# Fitting a minibinder to an archaeal zinc/iron-chelating domain protein

The surface this binder covers is a stretch of helix and its neighboring loops and strands, a mixture of charged, polar and nonpolar side chains. It belongs to a zinc/iron-chelating domain-containing protein from Archaea, and the sequence here may be just one domain.

Target: MKAKPWWKDGIEFLCQPDCGKCCEEPNGMVFLAESDIIRLANHFGLTTSEYLKQHCKRSIDGRFILASNVETKFCQYYNENKQCDVYVARPSQCQAFPFWQENLATKKHWKQVVNACPGLQSEDGMLIDGNTIRLHMNEDRIASVGIRHWSSE

Starting minibinder, 92 residues: MEIEIKFAKKRNGKLVPYAIVQPFNYDEEDDEFGFFEFGFNVVEQPYGKAMLTLYDGQLYIFFYDANFSGKSKEEIKEIVKEEVEEILKKIQ

Every structure and every shift in binding here comes from computation, not measurement. Each round mutates the reference, meaning the best binder so far, and is judged against it.

## Round 1: K9S and D56Y

The binder's K9, on strand 1, grazes target T132, while its loop residue D56 forms a salt bridge with target K4. The modelled interface deteriorates, leaving no reliable pose. Tyrosine cannot keep that charge pair, which may explain part of the loss.

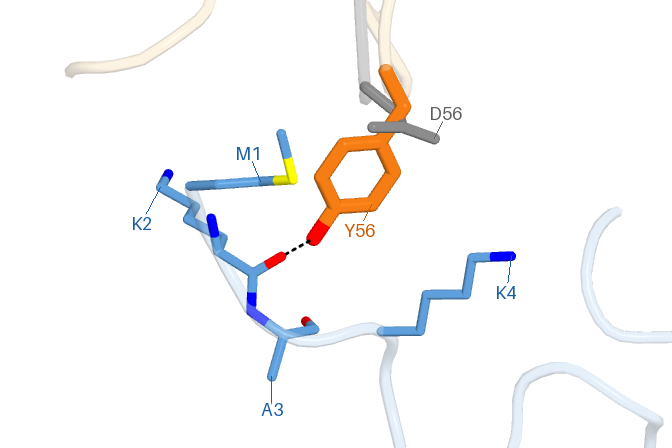
D56Y near target M1, K2, A3 and K4, with the old side chain gray, the new one orange and target residues blue. Throughout, dashed lines are the polar contacts of just the one model drawn; the text counts only contacts that most of the models share.

## Round 2: A8L

A8, on strand 1, rests against target T132. With leucine there, the modelled interface worsens and the binder's placement is uncertain. The spot probably lacks room for a larger side chain.

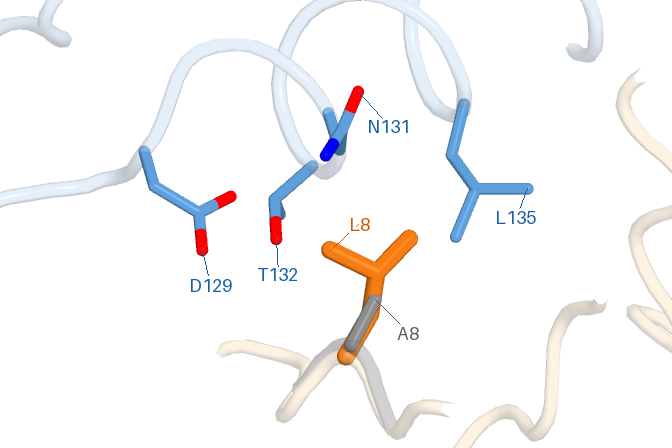
A8L laid onto the reference pose, beside target N131, T132 and L135.

## Round 3: R11A and D65N

Loop residue R11 touches target F13 and hydrogen bonds to the backbone of target Q95 and F97, close to the target's positive R90. D65, also in a loop, skims target S35. The pair weakens the modelled interface, and no clear pose emerges. Alanine would relieve the charge repulsion, but perhaps gives up too much contact.

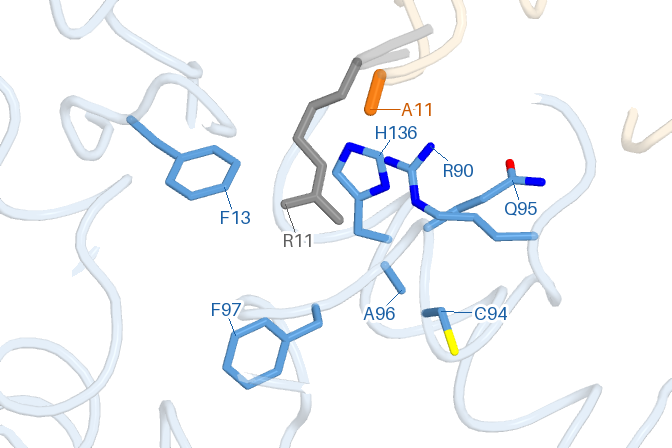
R11A among target F13, R90, Q95 and F97.

## Round 4: K10N and V16L

K10 on strand 1 and V16 on strand 2 both lean on target L135, and K10 pairs with target E139. The modelled interface deteriorates. Losing that salt bridge is a plausible cause, though without a dependable pose, crowding by leucine is also possible.

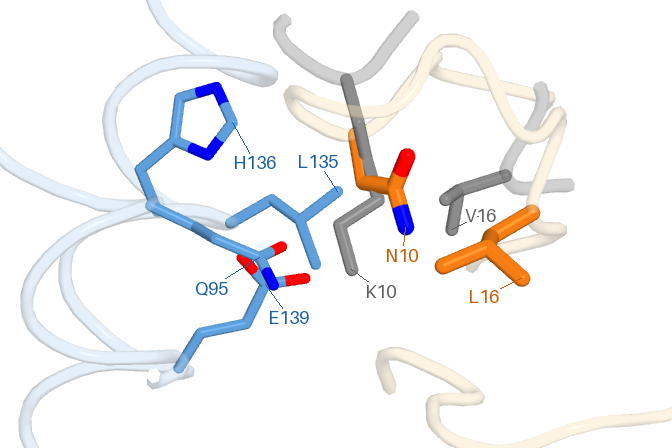
K10N and V16L by target L135, H136 and E139.

## Round 5: F40I

Loop residue F40 lies against target R141 and I142. Isoleucine improves the modelled interface, and this variant becomes the reference. I40 keeps both contacts and adds target N138, suggesting that a compact, branched side chain fits this helix better than a ring.

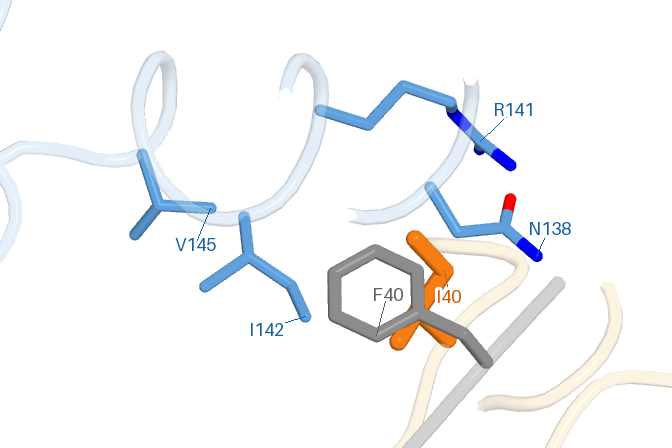
F40I against target N138, R141 and I142.

## Round 6: I40F and M51I

I40 touches target N138, R141 and I142, and M51 on strand 4 shares the first and last of these. The modelled interface deteriorates sharply, with no trustworthy pose. Undoing round 5 probably contributes, but the share due to M51I is unknown.

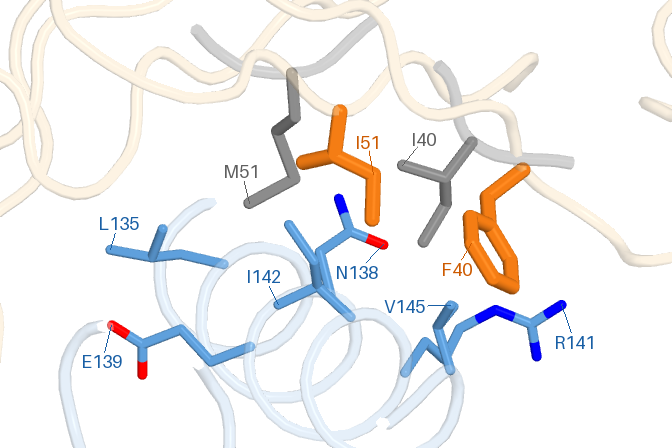
I40F and M51I facing target N138, R141 and I142.

## Round 7: R11F and Y18T

In the reference, R11 meets target F13 and the backbone of Q95, while Y18 on strand 2 packs against and hydrogen bonds to target N131. The result is a much poorer modelled interface and an unresolved pose. Threonine may be too short to reach its partner, or phenylalanine too rigid for its surroundings.

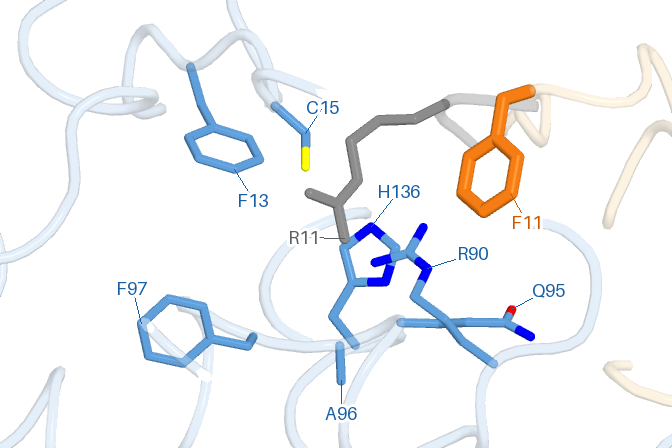
R11F laid onto the reference pose, near target F13, R90 and Q95.

## Round 8: K6E

K6, on strand 1, only brushes target N131. Reversing its charge leaves the modelled interface essentially unchanged, so the reference keeps lysine. E6 makes no lasting target contact, as might be expected of a peripheral position.

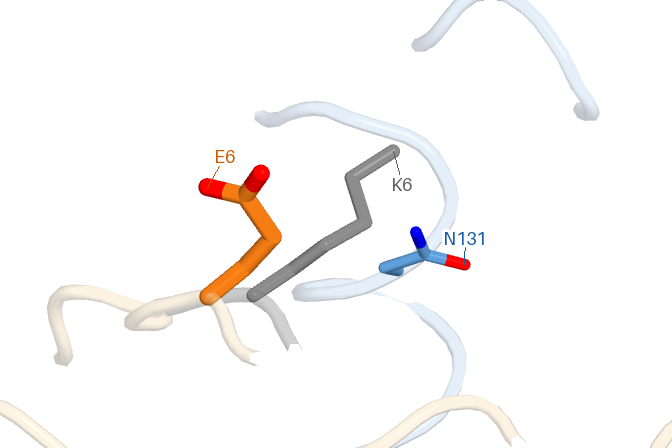
K6E beside target N131.

## Round 9: T53Q and Y55W

On strand 4, T53 just reaches target N138 and Y55 lies against target R134. The modelled interface suffers badly, and the binder cannot be placed reliably. Both replacements are bulkier, so either could crowd the helix.

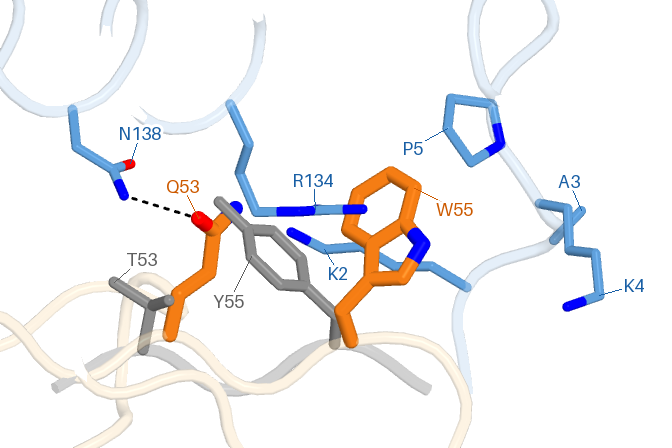
T53Q and Y55W near target P5, R134 and N138.

## Round 10: R11L and D56E

R11 still contacts target F13 and Q95, whereas D56 now only grazes target K2. The modelled interface improves, and both mutations are carried forward.

L11 nestles among target F13, F99, I128 and H136, and its backbone hydrogen bonds to that histidine. E56 lightly touches target K4, and binder Y64 gains contact with target E139. Leucine plausibly suits this largely nonpolar pocket better than a charged arginine, though the two mutations are not tested separately.

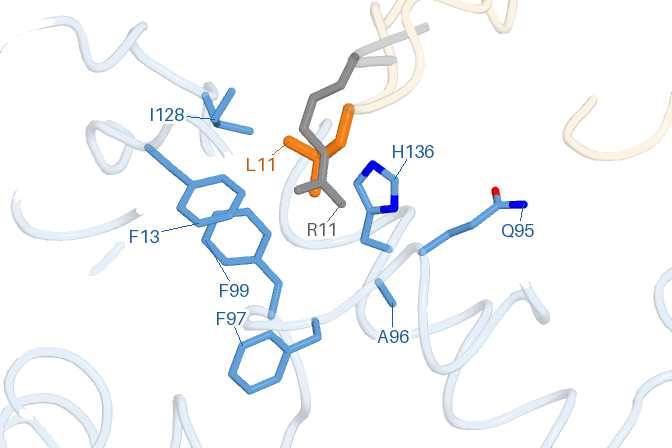
R11L among target F13, F99, I128 and H136.

## Round 11: K10T and L11R

K10 lies across target L135 and H136 and pairs with target E139, while L11 occupies the pocket beside target F13. A steep decline in the modelled interface follows, with no convincing pose. Removing a salt bridge and returning charge to a greasy site could both hurt.

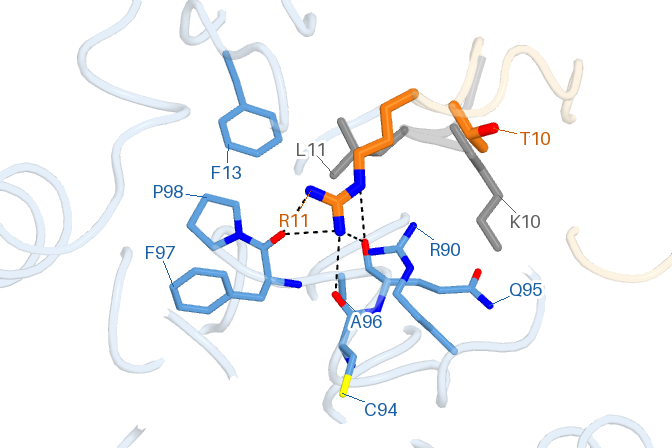
K10T and L11R with target F13, R90, Q95 and F97.

## Round 12: M51F and Y60L

M51 contacts target N138 and I142, and Y60 on strand 5 skims target N131. Together the mutations improve the modelled interface, giving a new reference.

F51 keeps methionine's partners and adds target L135, while L60 only brushes target N131 and R134. Elsewhere, binder T53 settles against target R134, and binder E56 forms a salt bridge with target K4. The ring may cover the helix more fully, or the smaller residue at 60 may let the sheet sit closer.

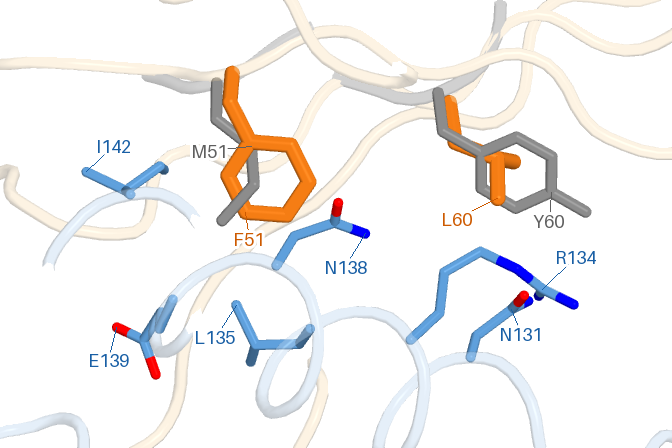
M51F and Y60L along target N131, R134, L135, N138 and I142.

## Round 13: Y55F and L60Q

Y55 rests on target P5 and R134, and L60 has glancing contact with target N131 and R134. The modelled interface deteriorates greatly, leaving the pose in doubt. The lost hydroxyl or the added polar group might matter, but the known contacts do not explain so large a drop.

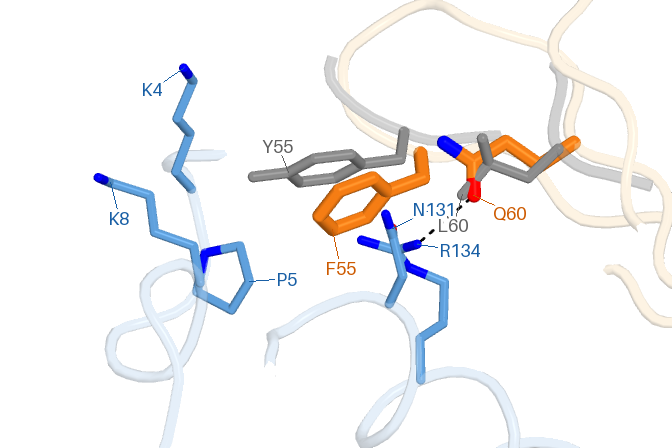
Y55F and L60Q near target P5, N131 and R134.

## Round 14: V42F

V42, on strand 3, sits against target I142. Phenylalanine makes the modelled interface worse. F42 touches the same residue, so the extra bulk finds no new partner and may simply fit less comfortably.

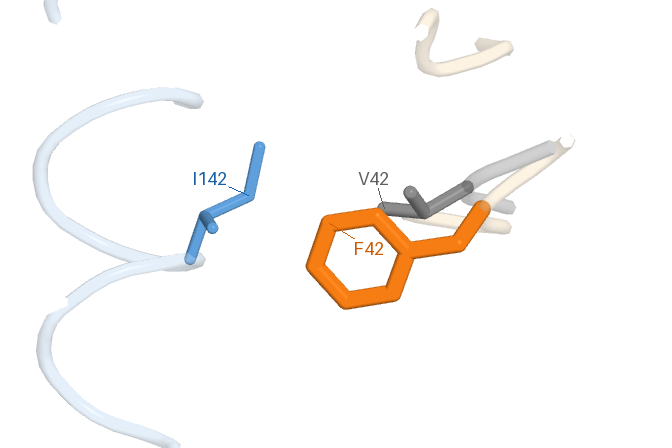
V42F beside target I142.

## Round 15: A8R and F62M

A8 meets target T132, while F62 on strand 5 covers target N131 and L135. This pair leaves the modelled interface far worse, without a credible pose. Arginine may overfill position 8, as leucine seemingly does, although losing the ring at 62 could also count.

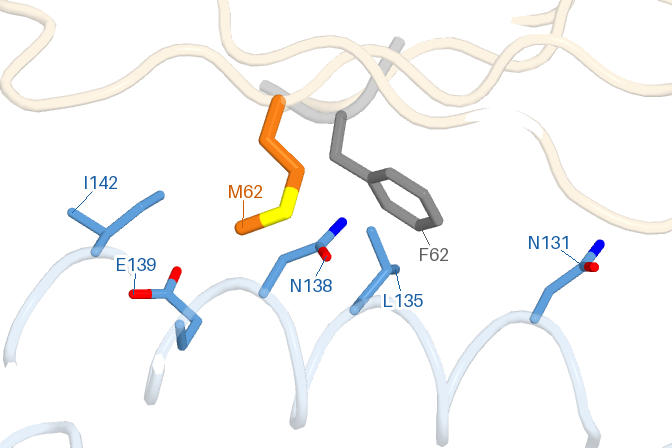
F62M near target N131, L135 and N138.

## The resulting design

The best design is the reference from round 12, carrying R11L, F40I, M51F, D56E and Y60L. Its modelled interface is far better than the starting one, and is predicted with confidence.

Final sequence: MEIEIKFAKKLNGKLVPYAIVQPFNYDEEDDEFGFFEFGINVVEQPYGKAFLTLYEGQLLIFFYDANFSGKSKEEIKEIVKEEVEEILKKIQ

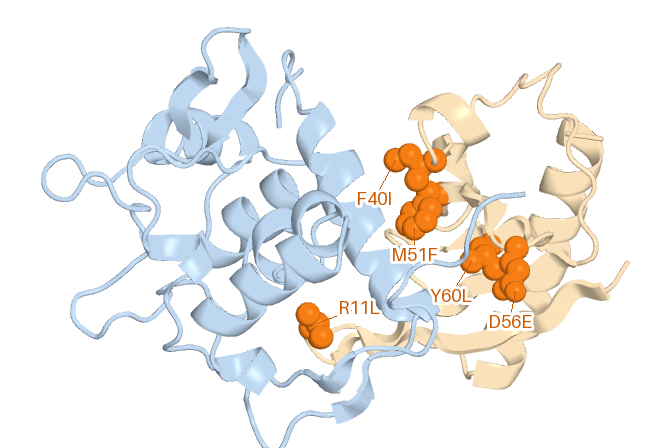
The final complex, with the target pale blue, the binder pale orange and side chains that differ from the start as orange spheres.

## What this target wants from a binder

The predictions favor nonpolar cover for the target helix around L135, N138 and I142. The binder supplies it with compact V16, I40 and V42 and aromatic F51, F62 and Y64. Its Y18 and Y55 extend that cover to target N131 and R134, while leucine at binder position 11 fills the pocket by target F13.

Around this core, the favored design pairs opposite charges: binder K10 with target E139, binder K49 with target E34, and binder E56 with target K4.

Single mutations argue against bulk at binder position 8 and against phenylalanine at 40 or 42. Paired mutations suggest, less firmly, avoiding arginine at 11 and keeping K10, Y18, Y55 and F62 to preserve predicted binding.